Designing a minibinder against a fungal ricin B lectin domain

The target is a ricin B lectin domain-containing protein from Agaricomycetes, and the sequence used may be just one domain of it.

Target sequence: MSSEVVSGQSYRITNVKAGNALDLSGVDNRSIIGYPYHGGMNQQWTFTWEGDAWSIRSVSSSKYLGIDGNPNNGTKLVADTQMFKWHIWRDAMDENNFRIFVPNTHQNVDLSNHGDPTPGNPIIIWSTWSGVHQTWKIERRMSLPYSIFVLF

The site combines strand residues, including Trp89, Arg90, Arg99, Phe101 and Ser127, with loops carrying Ala92, Met93, Thr105, His106, Thr128, Trp129 and Ser130. The binder is a 90-residue miniprotein that meets it with helix 3, helix 4 and the loop between them.

Starting binder: DNLTPEEELAALDRRLKNTIKDAVEDEALQRLIYSLFKEAKRDAKDKDEFWQLIYQKFEDNGIGLTQRMYELIVKLVRIYDRMVQVEARQ

Co-folded model of the target and the binder:
Amino acid sequence: MSSEVVSGQSYRITNVKAGNALDLSGVDNRSIIGYPYHGGMNQQWTFTWEGDAWSIRSVSSSKYLGIDGNPNNGTKLVADTQMFKWHIWRDAMDENNFRIFVPNTHQNVDLSNHGDPTPGNPIIIWSTWSGVHQTWKIERRMSLPYSIFVLF
Amino acid sequence: DNLTPEEELAALDRRLKNTIKDAVEDEALQRLIYSLFKEAKRDAKDKDEFWQLIYQKFEDNGIGLTQRMYELIVKLVRIYDRMVQVEARQ
Repeated sequence: MSSEVVSGQSYRITNVKAGNALDLSGVDNRSIIGYPYHGGMNQQWTFTWEGDAWSIRSVSSSKYLGIDGNPNNGTKLVADTQMFKWHIWRDAMDENNFRIFVPNTHQNVDLSNHGDPTPGNPIIIWSTWSGVHQTWKIERRMSLPYSIFVLF
Repeated sequence: DNLTPEEELAALDRRLKNTIKDAVEDEALQRLIYSLFKEAKRDAKDKDEFWQLIYQKFEDNGIGLTQRMYELIVKLVRIYDRMVQVEARQ
């Protein structure tokens, strides 16, 4: 069962199709790419409820997840110092998964090339459809030491 | 008690109209969304294709995805799914 997103908490964001994390590239500290999950701070995102929508902020850089220009199909996600707001809703086809929308548009966050798992694949916005590469897991990092202690 | 498939479909059509009316104040937009549902249902082969068609039809007709509109789409798909299930029983 997916955890509820709580304002002020940090989460990993992983693509349902590819399993890759939404990753702030360490190369340019700007590009948002699909990359295998490794738990680094550049794959951790703080979600804050801004009263009408969510902001999503990189733990590694303190930059906000946003888009590079106008909300058109294929526009890339970037990390930027200026806040960008997102609508985040459960996927209607599988309510365990989330979709992340540019507010009041049909564009949602999409792992490009139909969810190609190749590391470095750009993350974009694209018109909503049933493709599972447009759906995401938003999960807290589980503490393995705590889980082991509970078993004892 | 037991409704015929035809009676059940009529009840679902009334539910469809009421669902749209509850979400949308503008009567012209209500009528448009009802027609888009009918077009999407006519053309869809299954639930997955209905999803694709209803999203595309909303976008093509300039109906933005506010929270209310997204919740409406979710309800529309549930009604579609129920209608198809009733139709499959003959």

All structures and binding effects here are computed, and none has been tested by experiment. Each step mutates the working design, the best binder so far, and is compared with it. Residues discussed from 47 to 74 are the binder's, and those from 87 to 130 are the target's.

The first step, Q52H, is predicted to diminish binding. Gln52, on helix 3, lies against the target's Trp129, whereas the histidine variant cannot be placed reliably on the target. A rigid ring may fit poorly here, and the working design keeps glutamine.

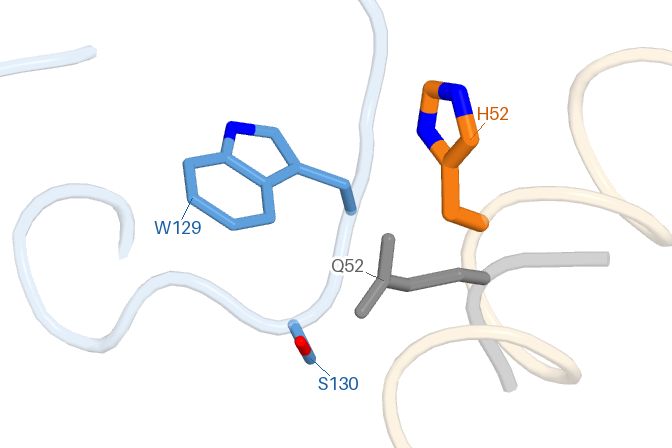
Q52H beside the target's Trp129 and Ser130, with the old side chain gray, the new one orange and target residues blue, as in all close-ups. These views use one predicted model apiece and draw its polar contacts as dashes; a bond that most other predictions lack is treated as absent in the text.

W51F is predicted to boost binding. Trp51, also on helix 3, touches the target's Ala92 and Met93. Phenylalanine keeps these partners and adds Arg99, Thr128, Trp129 and Ser130, suggesting that the smaller ring settles more fully between the two target loops. Phe51 joins the working design.

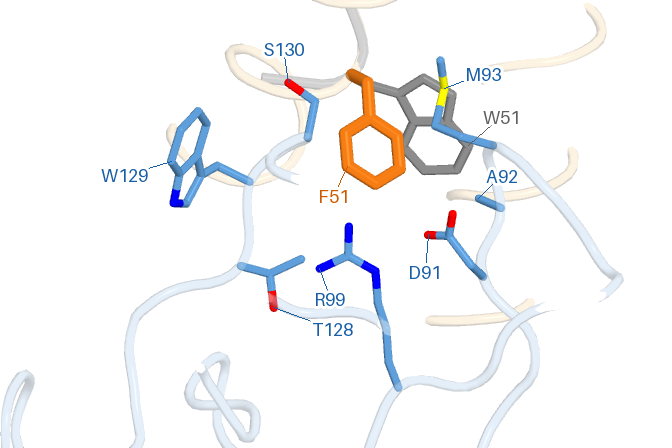
W51F among the target's Ala92, Met93, Arg99 and Thr128 to Ser130.

Q52S brings a large predicted boost in binding. Serine preserves glutamine's contact with the target's Trp129 and adds hydrogen bonds to Ser130, including its backbone. The binder's Asp48 also comes to rest against Ser130. A short hydroxyl side chain probably lets the helix approach more closely than glutamine or histidine allows. Ser52 is carried forward.

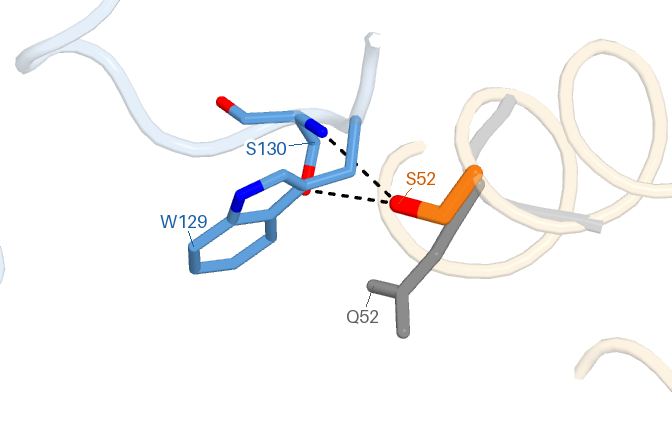
Q52S next to the target's Trp129 and Ser130.

F51Q+Y70H is predicted to diminish binding sharply. Before the change, Phe51 sits between the target loops, while Tyr70 on helix 4 leans on Trp89 and Phe101 and hydrogen-bonds to the Arg90 backbone. Afterward, no dependable binding arrangement emerges. Both mutations reduce nonpolar surface, but their effects cannot be separated, and neither is kept.

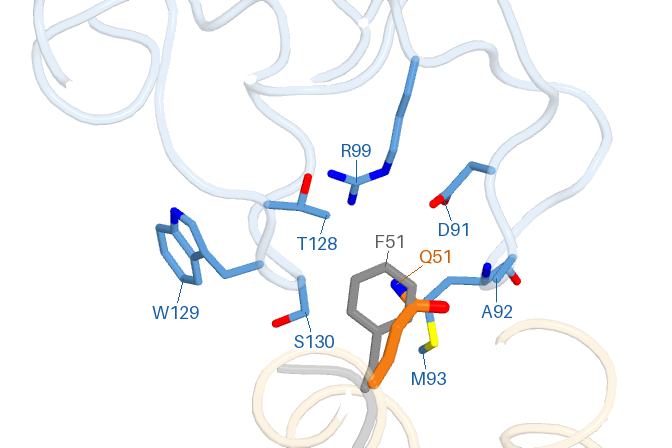
F51Q, with the variant overlaid on the earlier design's pose, near the target's Ala92, Met93, Arg99 and Trp129.

Y70R alone is also expected to diminish binding greatly. Tyrosine offers the target's Trp89 and Phe101 a flat aromatic surface, with a hydroxyl able to bond to nearby backbone. Flexible, charged arginine is probably a poor substitute, and the variant's position on the target is uncertain. Tyr70 stays.

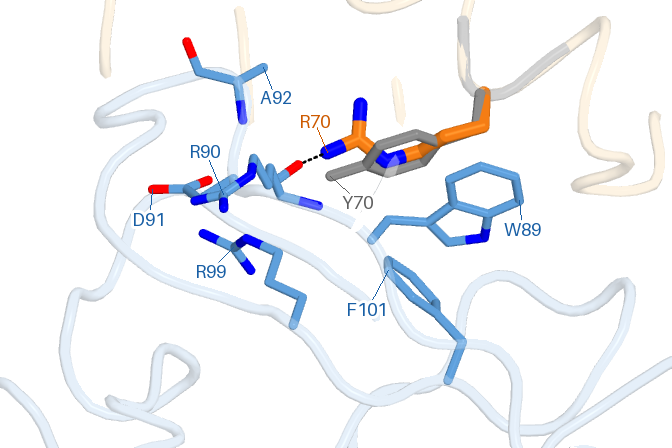
Y70R near the target's Trp89, Arg90, Ala92 and Phe101.

With L65T, predicted binding diminishes steeply. Leu65, in the connecting loop, nestles against the target's Phe101, Thr105 and His106. Threonine touches Trp89 and hydrogen-bonds to His106 and the Thr105 backbone, but loses Phe101. Elsewhere, Tyr55 gains contact with His106 and Tyr70 bonds to the Ala92 backbone. The new polar contacts apparently cannot repay the lost hydrophobic packing, so leucine remains.

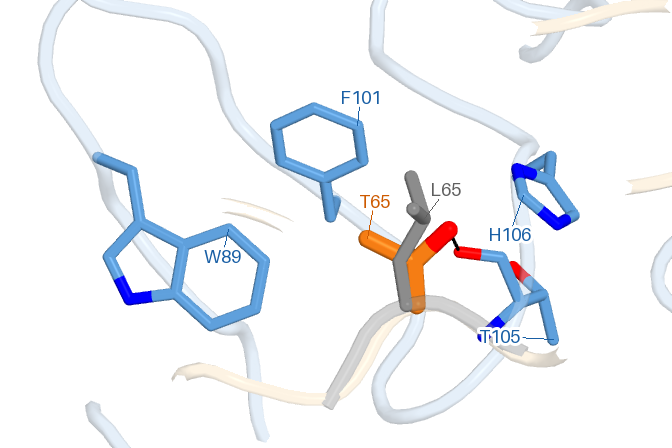
L65T among the target's Trp89, Phe101, Thr105 and His106.

D48A+Y55M, both on helix 3, is predicted to boost binding. Where Asp48 merely touches the target's Ser130, Ala48 hydrogen-bonds to it through its own backbone. Met55 takes over tyrosine's contact with Thr128. Farther away, Leu65 gains Trp89 and Tyr70 adds a bond to the Ala92 backbone. Slimmer side chains may let the whole binder seat better, although neither mutation can be credited alone. Both enter the working design.

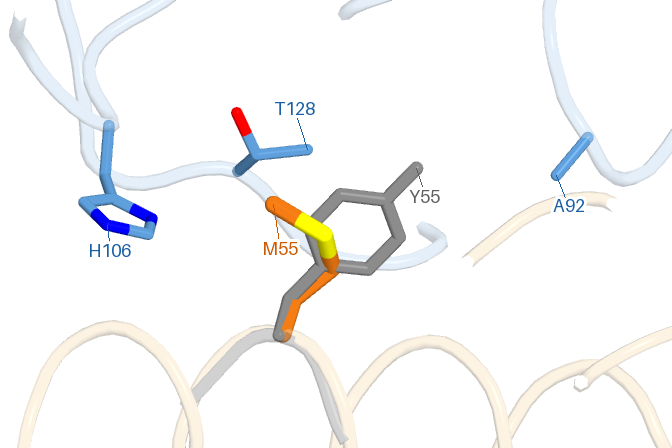
Y55M with the target's Ala92, His106 and Thr128.

M55L+Q67E leaves predicted binding about the same. Leucine meets the target's Thr128 as methionine does, and on helix 4 glutamate meets Trp89 as glutamine does. Similar sizes may explain the tolerance, even though Phe51 loses Thr128 and Leu65 loses Trp89. The pair is not adopted.

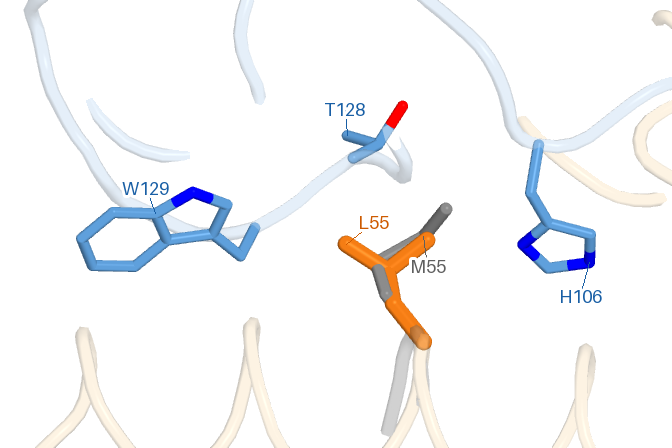
M55L near the target's His106, Thr128 and Trp129.

E59S makes little difference to predicted binding. Glu59, on helix 3, touches the target's His106 and hydrogen-bonds to Ser127. The shorter serine keeps only the His106 contact, and Tyr70 loses its bond to Ala92. Those bonds seem to contribute little, but with nothing gained, Glu59 stays.

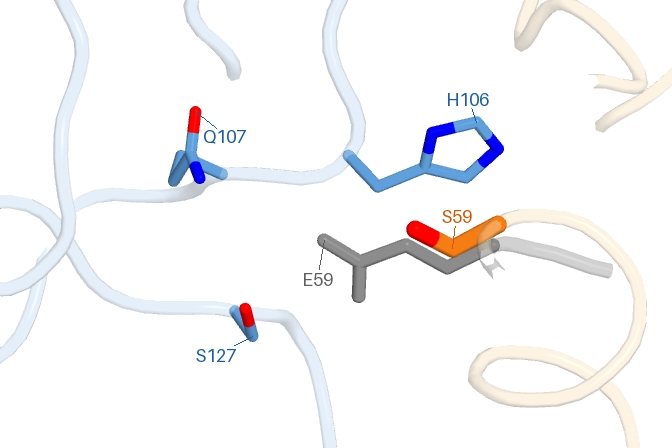
E59S near the target's His106, Gln107 and Ser127.

Predicted binding is likewise essentially unchanged by K47I. Lys47, on helix 3, rests on the target's Met93, while isoleucine makes no consistent contact with the target. The lysine contact appears peripheral, and the working design is left as it is.

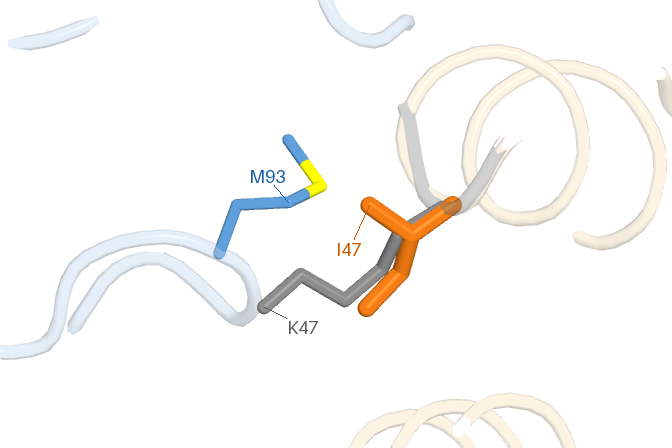
K47I beside the target's Met93.

Y70R, now tried in the design carrying Ala48 and Met55, is predicted to diminish binding. Arginine touches the target's His87 and Trp89 and hydrogen-bonds to His87, but gives up Phe101 and tyrosine's bonds to the Arg90 and Ala92 backbone. Phe51 gains Trp89, while Leu65 and Gln67 lose it and Ser52 loses Trp129. Such scattered changes suggest that tyrosine helps position the entire binder, and it is retained.

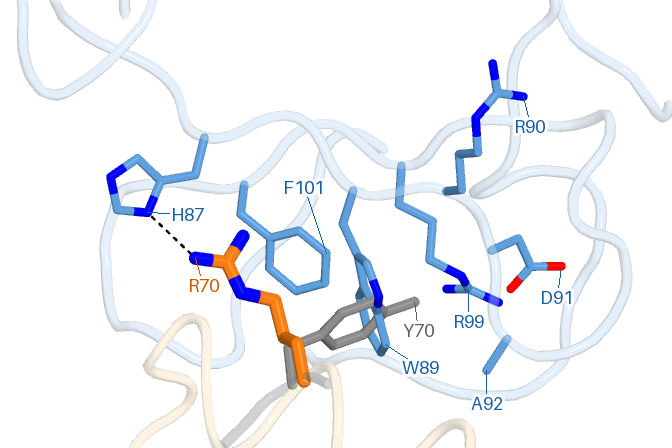
Y70R with the target's His87, Trp89, Arg90, Ala92 and Phe101.

I63V has no appreciable effect on predicted binding. This loop residue hydrogen-bonds to the target's His106 through its backbone, which valine does just as isoleucine does. Ile63 remains.

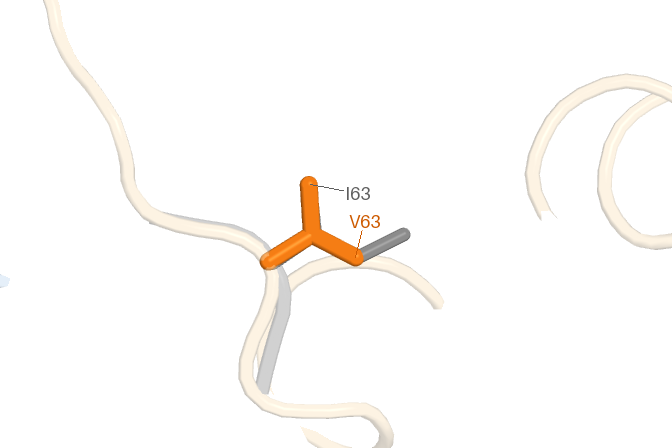
I63V, with no target residue near enough to be drawn.

A48T is predicted to be roughly neutral for binding. Alanine's backbone bond to the target's Ser130 disappears, and threonine only grazes Met93 and Ser130. That bond therefore looks dispensable, though the working design keeps alanine.

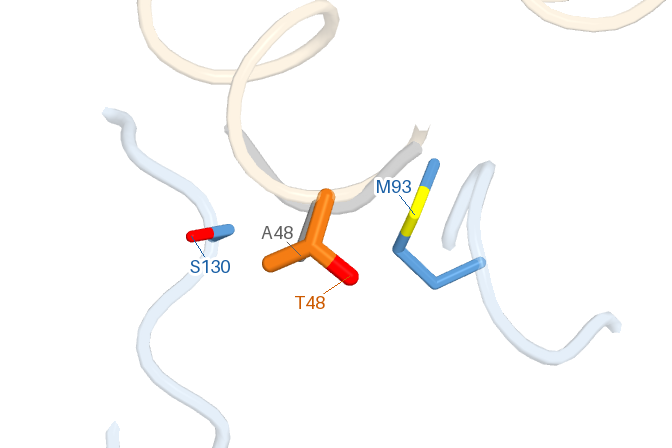
A48T near the target's Met93 and Ser130.

L65Y is predicted to diminish binding markedly. Leucine now contacts the target's Trp89, Phe101 and His106, whereas tyrosine holds only His106. The larger ring probably cannot fit where leucine does. Like threonine, it loses Phe101, which points to that contact as important. Leu65 is kept.

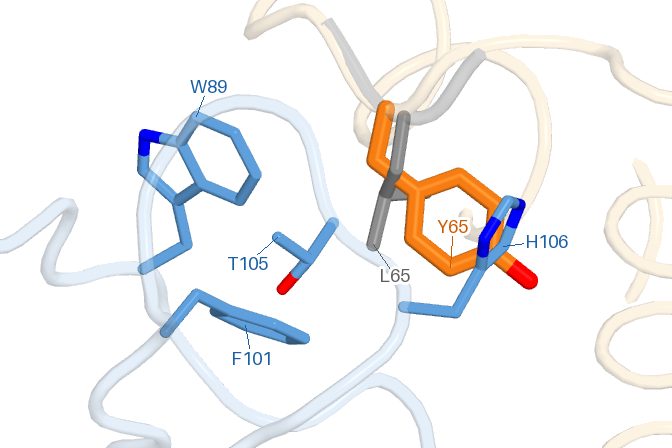
L65Y among the target's Trp89, Phe101, Thr105 and His106.

For I63A, predicted binding holds about level. The backbone bond to the target's His106 survives even with the side chain cut to a methyl group, consistent with a main-chain role. The mutation is not carried forward.

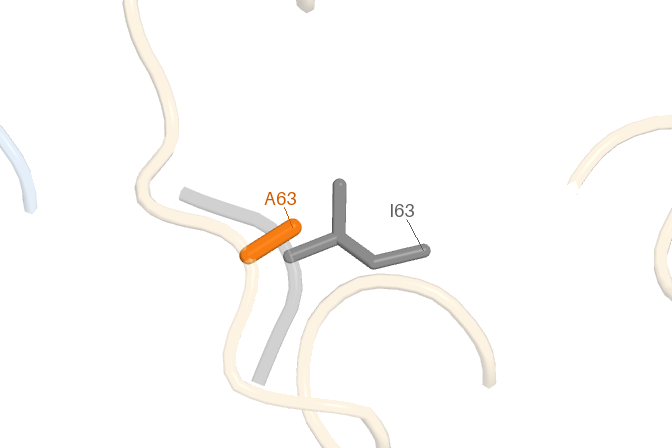
I63A, with no target residue within drawing range.

A48W+Y70F is expected to diminish binding severely. Ala48 lies close to the target's Ser130 and Tyr70 bonds to the Arg90 and Ala92 backbone, but the variant has no trustworthy placement. Tryptophan may crowd the Ser130 loop, and phenylalanine lacks tyrosine's hydroxyl. Either or both could be responsible, and neither is kept.

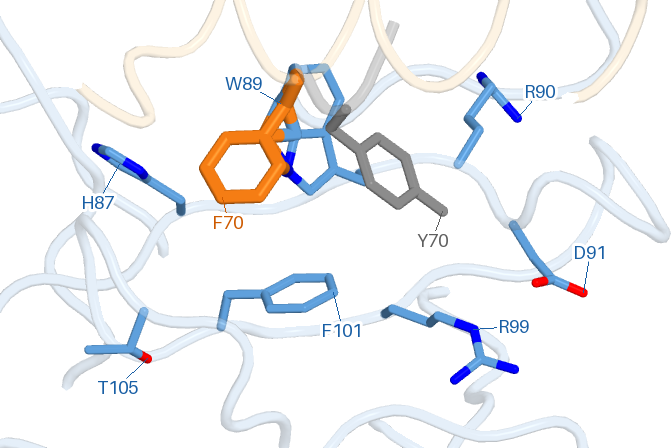
Y70F near the target's Trp89, Arg90 and Phe101.

The best design overall carries D48A+W51F+Q52S+Y55M. Its interface is modeled with confidence, and it is predicted to bind far better than the starting design.

Final binder: DNLTPEEELAALDRRLKNTIKDAVEDEALQRLIYSLFKEAKRDAKDKAEFFSLIMQKFEDNGIGLTQRMYELIVKLVRIYDRMVQVEARQ

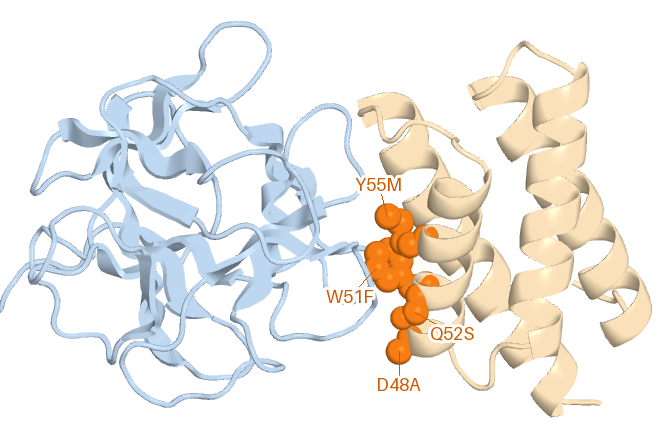
The final complex, with the target pale blue, the binder pale orange and side chains that differ from the start shown as orange spheres.

The predictions favor an interface carried by binder positions 51, 52, 65 and 70. On helix 3, they favor phenylalanine at 51, between the target's Ala92 and Trp129 loops, and a small hydroxyl side chain at 52 to bond with Ser130. Against the target's Trp89 and Phe101, they favor leucine at 65 and tyrosine at 70, which also bonds to the target backbone. Alanine at 48 and methionine at 55 help as a pair, while positions 47, 59, 63 and 67 tolerate the substitutions tried.

The predictions disfavor tryptophan at 51, histidine at 52, threonine or tyrosine at 65, and arginine at 70, along with the pairs F51Q+Y70H and A48W+Y70F. In these models, new hydrogen bonds help when the existing packing is preserved, and do not make up for losing contact with the target's Phe101.